# Nanobody variants against an Alr4036-family FMN-binding protein

The target is the pyridoxamine 5'-phosphate oxidase Alr4036 family FMN-binding domain-containing protein from Acetobacteraceae.

Target sequence: MQTSALEFIEAGLVALERSVRDHDGELRNIQLATLSPDLHPGLRTLVLRSFERSPPCAEMHSDTRADKVRDIAQAGQVTLLAWSGAEHLQLRLEGTARLHCDDEIARRRWDTLSPNARNTYGHVAIPGTPIADPDEQAHLPPDEQFRQFTVILVSLATIDVLRLGPGGQQTRASGRFTASGITAAWISP

Starting nanobody, numbered sequentially along the chain: QVQLQESGGGSVQPGGSLTLSCAASGYTYSLTSMGWFRQAPGKENEGVAAILLFNDRATYADSVKGRFTISRDNAKDTVYLRMNSLKPEDTAIYYCASGRPYSERPKYYQYWGQGTQVTVSS

Predicted starting complex, target first:
């Protein structure tokens, strides 16, 4: 029995869900693409904190002061990319990002973080600015740390799955998330 | 380049009210926050209030909580500071500032206005 395009997309989603659930594997290290107000592409790696299918949504966290937050505040369309060398698998997801800071959603996520995790959002220095010594990083007081914590929620619209096979074989499908599930099609690699 | 222009300062008796405005112009899409700061004669610049532009969350210095309200209009290029129950201790030059941080710390703000005087005296 041949795998359908839908089954192929579903296998990619299962791999992503497993990577997030088990805190293991390469796919949870997502590359997030954003567009600056000057229309310059921004790109960086984030940890995918949760992934849901109904409704399709990806969750990531950021320092409020980071470029990605500025970018999303002005233009919410984003692309997520993940690659696994172990599975020979690339996932590309597109959607619209929303930001939560100093609100009920941010508080609920913040309250689940360890003190060490919280400290990644509470450096005195703004992300991306010069510092004198990488080993001597000052932290803000706890209440100010929370204000530097932003939850990024991406409502997902599409997924593109590419798998590399033996001999350079490539298999690729696209999917669109709909109210009733996923519509999928084989596409040229 | 962002330019900030304050207005609305003046003299008022204790217990009175004033509303300050700050209009931002220029490259404003690079901003994520705006704030109000004040400097009394012989004192350091201190944070009064800050607002996060993408969701309108606000933070206040303890000395003004319950009396002052920071807000903005729907255009996101003007913020206001409504000051009620004014005290002589509120006398200062009030500055609008903007930039990336959601903070009361003046060193984090990149753009500053010229200031507007608020005087509270009988």
């Amino acid at each position: 029995m041949q795998t359908s395009a839908l089954e192929f997309i579903e296998a990619g989603l299962v791999a992503l869900e497993r990577s997030v659930r088990d805190h293991d594997g390469e796919l949870r290290n997502i590359q997030l693409a954003t567009l600056s107000p000057d229309l310059h592409p921004g790109l960086r790696t984030l940890v995918l904190r949760s992934f849901e299918r109904s409704p399709p949504c990806a969750e990531m966290h950021s320092d409020t002061r980071a470029d990605k937050v500025r970018d999303i505040a002005q233009a919410g369309q984003v692309t997520l990319l993940a690659w696994s060398g172990a599975e020979h698998l690339q996932l590309r997801l597109e959607g619209t990002a929303r930001l939560h800071c100093d609100d009920e959603i941010a508080r609920r996520r913040w309250d689940t973080l360890s003190p060490n995790a919280r400290n990644t959002y509470g450096h005195v220095a703004i992300p991306g600015t010069p510092i004198a010594d990488p080993d001597e990083q000052a932290h803000l007081p706890p209440d100010e740390q929370f204000r530097q914590f932003t939850v990024i929620l991406v409502s997902l619209a599409t997924i593109d799955v590419l798998r590399l096979g033996p001999g350079g074989q490539q298999t690729r499908a696209s999917g669109r998330f709909t109210a009733s599930g996923i519509t999928a099609a084989w596409i040229s690699p | 380049q962002v330019q900030l222009q304050e207005s609305g300062g003046g003299s008022v008796q204790p217990g009175g009210s004033l509303t300050l405005s700050c209009a931002a112009s220029g490259y404003t899409y690079s901003l994520t926050s705006m704030g109000w700061f004040r400097q009394a004669p012989g004192k350091e610049n201190e944070g009064v209030a800050a607002i996060l532009l993408f969701n309108d969350r606000a933070t206040y210095a303890d000395s003004v909580k319950g009396r002052f309200t920071i807000s903005r209009d729907n255009a996101k290029d003007t913020v206001y500071l409504r000051m009620n129950s004014l005290k002589p201790e509120d006398t200062a030059i009030y500055y609008c500032a903007s930039g990336r941080p959601y903070s009361e710390r003046p060193k984090y703000y990149q753009y500053w206005g010229q200031g507007t005087q608020v005087t509270v005296s009988s």

None of these binders was made or assayed, so all structures and binding effects are computed predictions.

## CDR contacts with target D67, D102 and E144

The first mutant is L31I/Y102L. Binder L31 has no steady contact, whereas Y102 hydrogen-bonds to target D102, rests against D102 and R147, and bonds through its backbone to Q148. Predicted affinity decreases sharply from the starting baseline. No reliable complex emerges, possibly because leucine lacks tyrosine's ring and hydroxyl, although L31I may contribute.

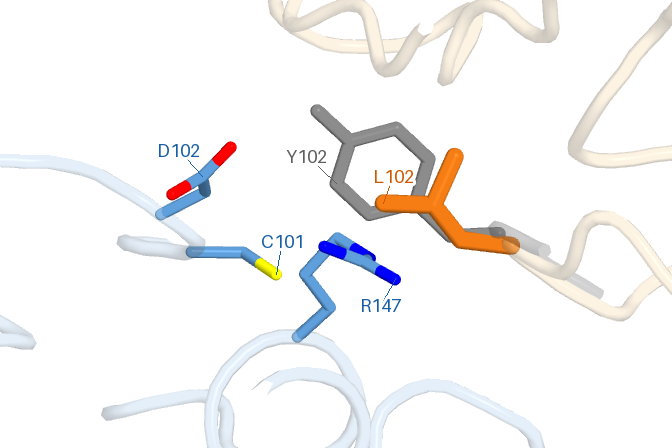
Y102L near target C101, D102 and R147, with the old side chain gray, the new one orange and target residues blue. The close-ups each come from a single predicted structure, whose polar contacts are dashed; some don't hold up in repeat predictions, and the text doesn't count them.

R100L/E104D alters two charged CDR3 residues. R100 forms a salt bridge with target D67, bonds to the R65 backbone and lies against the like-charged R70, while E104 sits near target E144. Predicted binding is greatly reduced, and the binding mode becomes uncertain. Leucine cannot pair with D67, and aspartate retains the negative charge at 104.

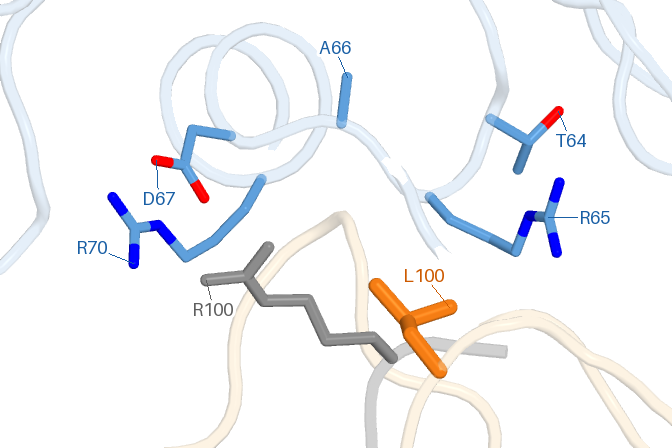
R100L, superimposed on the earlier design's pose, beside target R65, D67 and R70.

In R57K/R105K, the original R57 touches target D102 and bonds to its backbone, and R105 pairs with target E144. The changes are expected to reduce affinity severely. With no dependable pose despite the conserved charges, arginine's reach and hydrogen-bonding geometry may matter at one or both sites.

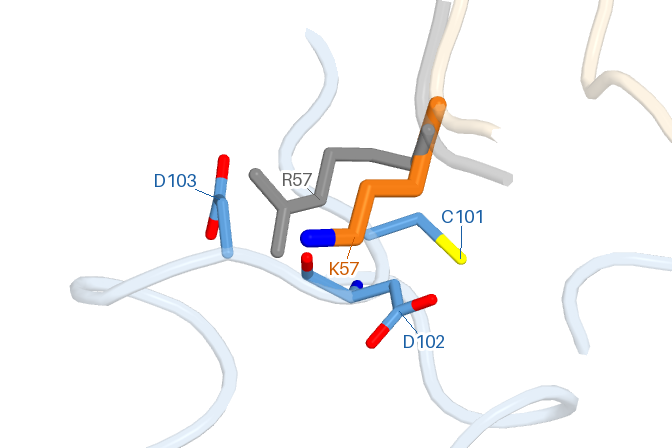
R57K beside target C101, D102 and D103.

D56N/K107E changes D56 in CDR2, which has no steady contact, and K107 in CDR3, which only grazes target V124. Predicted affinity increases, and this mutant becomes the baseline. Neither new residue engages the target steadily, but binder T59 gains a hydrogen bond to target R147 and binder P101 meets target I126. The benefit may be indirect, perhaps through loop positioning.

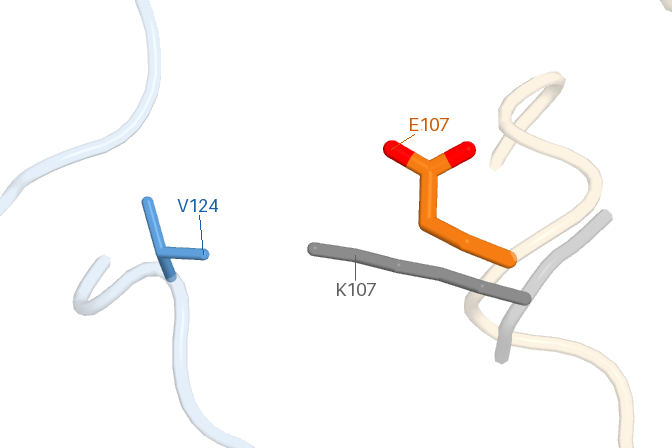
K107E near target V124.

F54G/Y102W changes two aromatic residues: F54 covers target V69, A73, L99 and C101, and Y102 lies against target D102 and R147. Predicted binding is strongly reduced, leaving no credible pose. Glycine probably leaves the hydrophobic patch uncovered, while tryptophan adds bulk and lacks the hydroxyl.

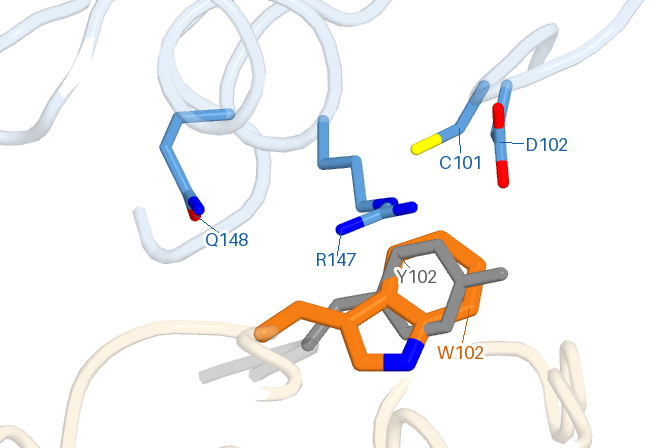
Y102W among target C101, D102, R147 and Q148.

## CDR3 near target V124 and L140, with CDR1 and CDR2 partners

R105N/Y108R replaces R105, which touches target L140 and pairs with E144, and Y108, which lies on target V124, I126 and L140 and bonds to the V124 backbone. Predicted affinity falls steeply. N105 only brushes E144, and R108 takes over the salt bridge, keeping L140 but leaving V124 and I126. Binder T32 and T59 also lose contacts. Relocating the charge apparently does not compensate, even with a new salt bridge from binder E104 to target R147.

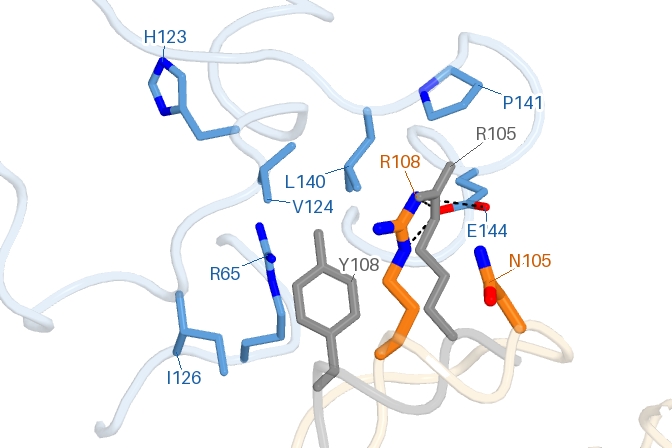
Y108R and R105N near target V124, I126, L140 and E144.

Y27W/Y108L changes the same CDR3 tyrosine along with Y27 in CDR1, which touches and hydrogen-bonds to target D38. The pair is expected to reduce affinity. W27 makes no steady contact, and L108 scarcely reaches target V124 and L140, suggesting that hydrophobicity alone does not replace these tyrosines.

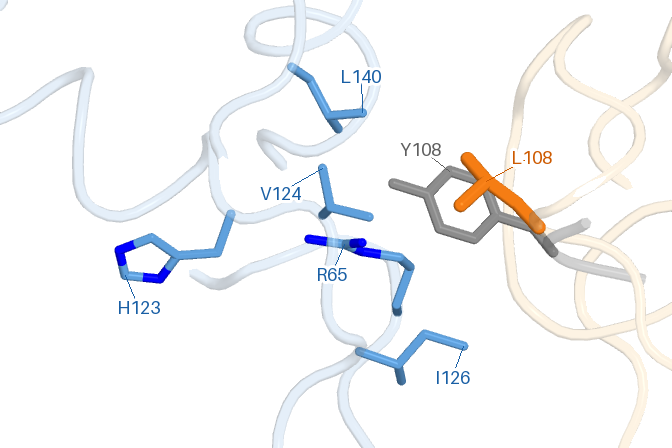
Y108L near target V124, I126 and L140.

A58K/Y108D combines a change at A58, in marginal contact with target D102, with another at Y108 on the target's V124 patch. Predicted affinity decreases markedly, and the nanobody cannot be placed reliably. A short, charged aspartate probably suits this nonpolar surface poorly, though the lysine's effect is not isolated.

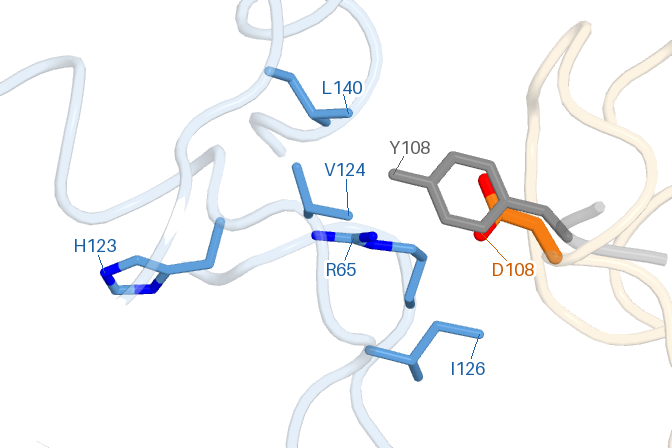
Y108D near target V124, I126 and L140.

## CDR2 and CDR3 around target R65, C101 and R147

In L52Y/P101Q, binder L52 starts against target C101, and binder P101 against target R65 and I126. Predicted binding is greatly reduced. No trustworthy pose is available to explain this, but tyrosine could crowd C101, and removing proline could loosen CDR3.

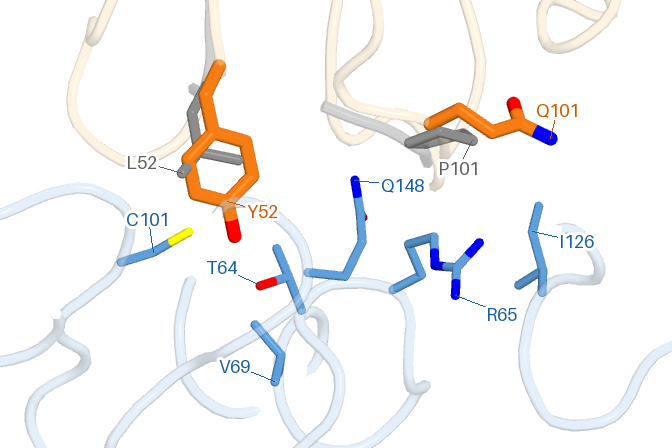
L52Y and P101Q near target R65, C101 and I126.

T59N/E104L changes T59, which touches and hydrogen-bonds to target R147, and E104, which has no steady contact in the baseline. Predicted binding is improved, and both changes join D56N/K107E in the new baseline. N59 preserves the R147 interactions, and L104 makes no steady contact, so the contacts do not explain the gain. Removing a negative charge that initially lay near target E144 might help.

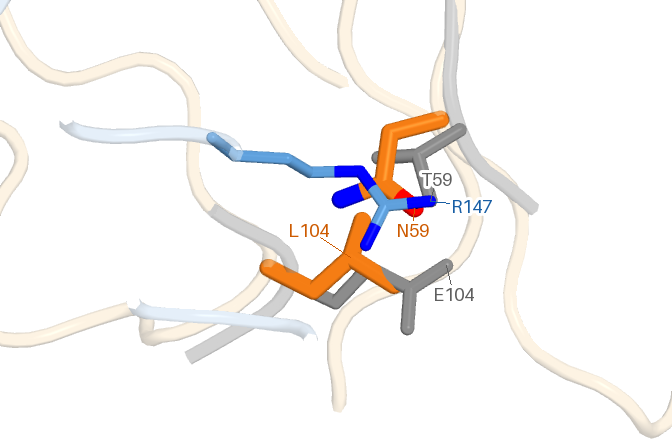
T59N and E104L with target R147.

T32V/Y102I removes hydroxyls from T32, which rests on target R70, and Y102, which bonds to target D102 and touches R147. A large decrease in affinity is predicted, with no well-defined complex. Both replacements are aliphatic and may be poorly matched to these charged neighbors.

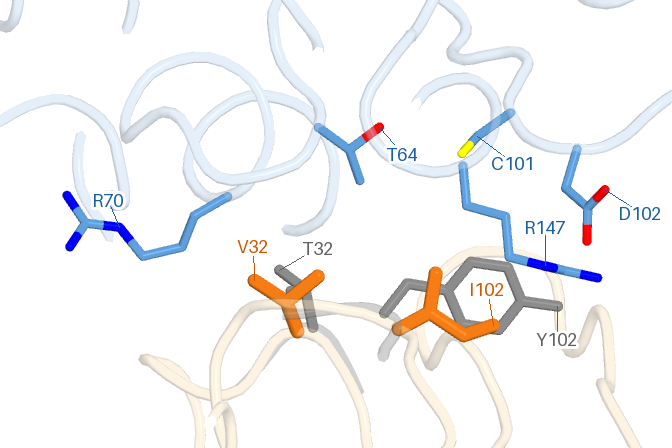
Y102I and T32V near target R70, D102 and R147.

Y27R/P101W replaces Y27, which lies on target P37 and D38 and bonds to the D38 side chain and backbone, and P101, which touches target R65. Predicted affinity decreases. R27 forms a salt bridge with D38, and W101 spreads across target R65, V124, I126, L140 and Q148. However, the P37 contact disappears, as does packing of binder T32 on target R70 and binder N59 on target R147. The added bulk may shift the surrounding interface.

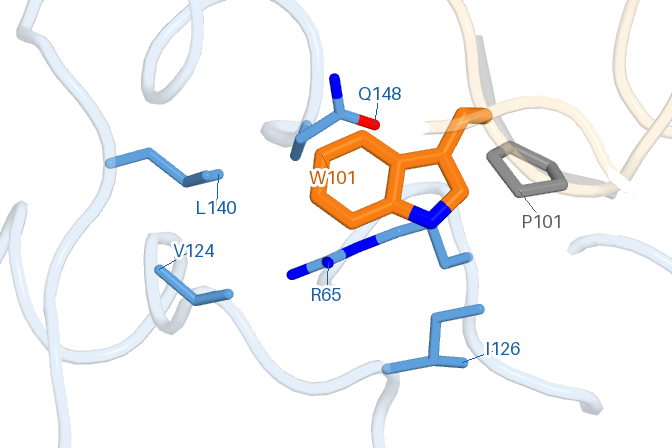
P101W among target R65, V124, I126, L140 and Q148.

Y102F/R105K makes conservative changes to Y102, hydrogen-bonded to target D102, and R105, which touches target L140 and pairs with E144. Predicted affinity drops sharply. F102 keeps the packing and the backbone bond to target Q148 but cannot hydrogen-bond to D102, and K105 has no steady contact. Binder Y108 also loses its bond to target V124 and its contact with I126. New polar contacts from binder R57 and S103 apparently cannot replace the hydroxyl and guanidinium interactions.

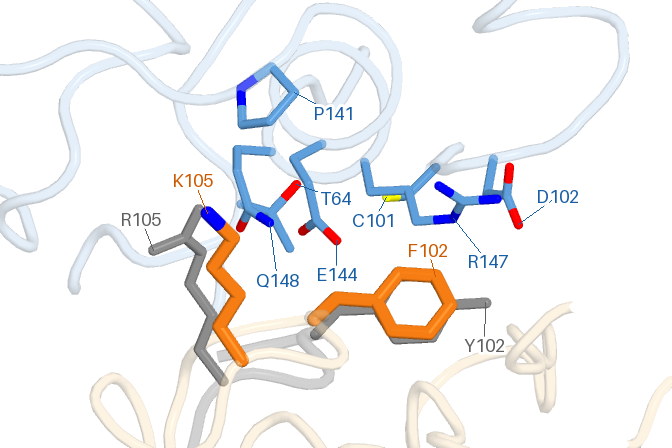
Y102F and R105K near target D102, E144, R147 and Q148.

## CDR2 and CDR1 around target C101 and D38

N55S/R57G shortens N55 and R57, which bond to the backbone of target C101 and D102, respectively. This mutant is expected to reduce affinity. S55 only skims C101 and G57 has no steady contact, probably because neither can reach far enough to preserve those bonds.

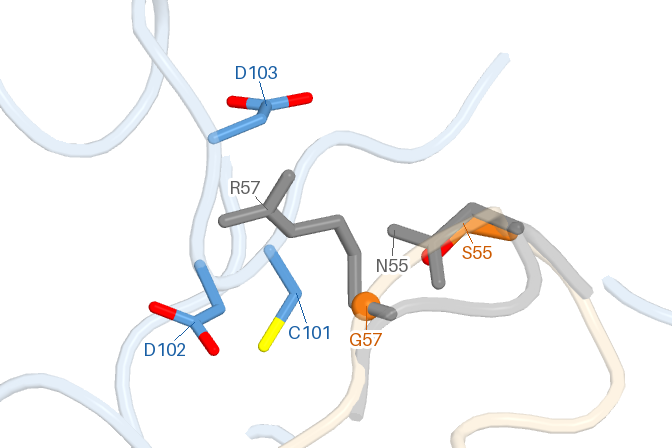
R57G and N55S beside target C101, D102 and D103.

Y27F/F54W changes Y27, on target P37 and D38, and F54, on target V69, A73, L99 and C101. Predicted binding is reduced. F27 keeps the packing but loses the hydrogen bonds to D38, while W54 retains its patch and adds target H100. The missing hydroxyl is a plausible cause, although the larger ring at 54 could also fit less well.

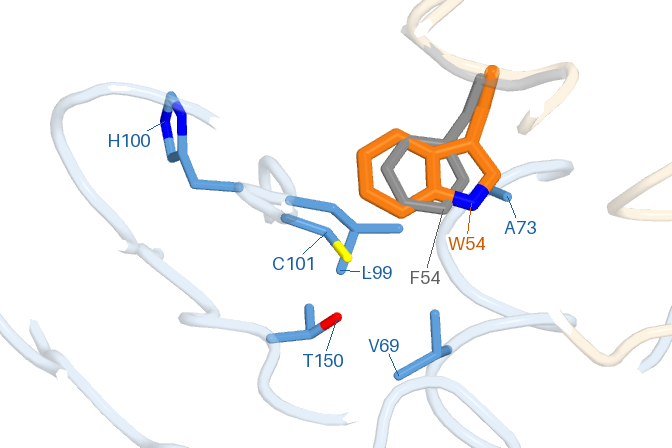
F54W against target V69, A73, L99, H100 and C101.

## What the predictions favor

The best design carries D56N/T59N/E104L/K107E. Its predicted binding is greatly improved over the start, with moderate confidence in the modelled interface.

Final sequence: QVQLQESGGGSVQPGGSLTLSCAASGYTYSLTSMGWFRQAPGKENEGVAAILLFNNRANYADSVKGRFTISRDNAKDTVYLRMNSLKPEDTAIYYCASGRPYSLRPEYYQYWGQGTQVTVSS

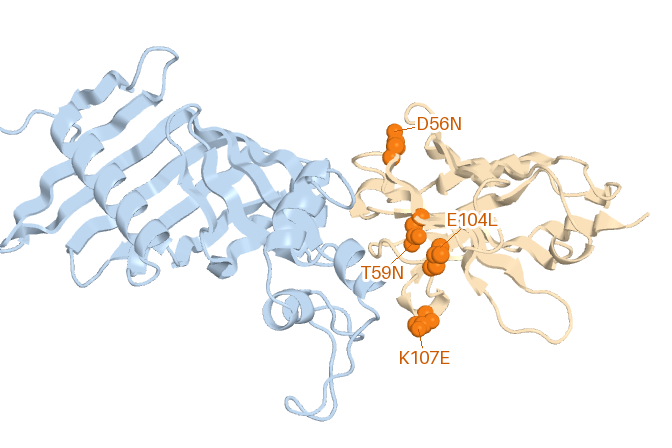
The final complex, with the target pale blue, the binder pale orange and side chains that differ from the start as orange spheres.

Because every mutant pairs two changes, preferences at single positions remain inferences. In CDR3, the predictions favor arginines at 100 and 105 facing target D67 and E144, and a proline at 101 against target R65. Tyrosines at binder positions 27, 102 and 108 combine packing with hydrogen bonds to target D38, D102 and the V124 backbone, respectively.

In CDR2, the predictions favor L52 and F54 on the hydrophobic surface around target C101, with N55 and R57 reaching the target backbone and a small polar residue at 59 beside target R147. CDR1 adds Y29 against target P37 and Q74, and T32 against R70.

The predicted gains come from mutants that preserve these contacts while changing peripheral residues. Changes to avoid include removing the tyrosine hydroxyls, substituting lysine for the contacting arginines, shortening the CDR2 backbone-binding residues, and adding bulk merely to touch more of the target.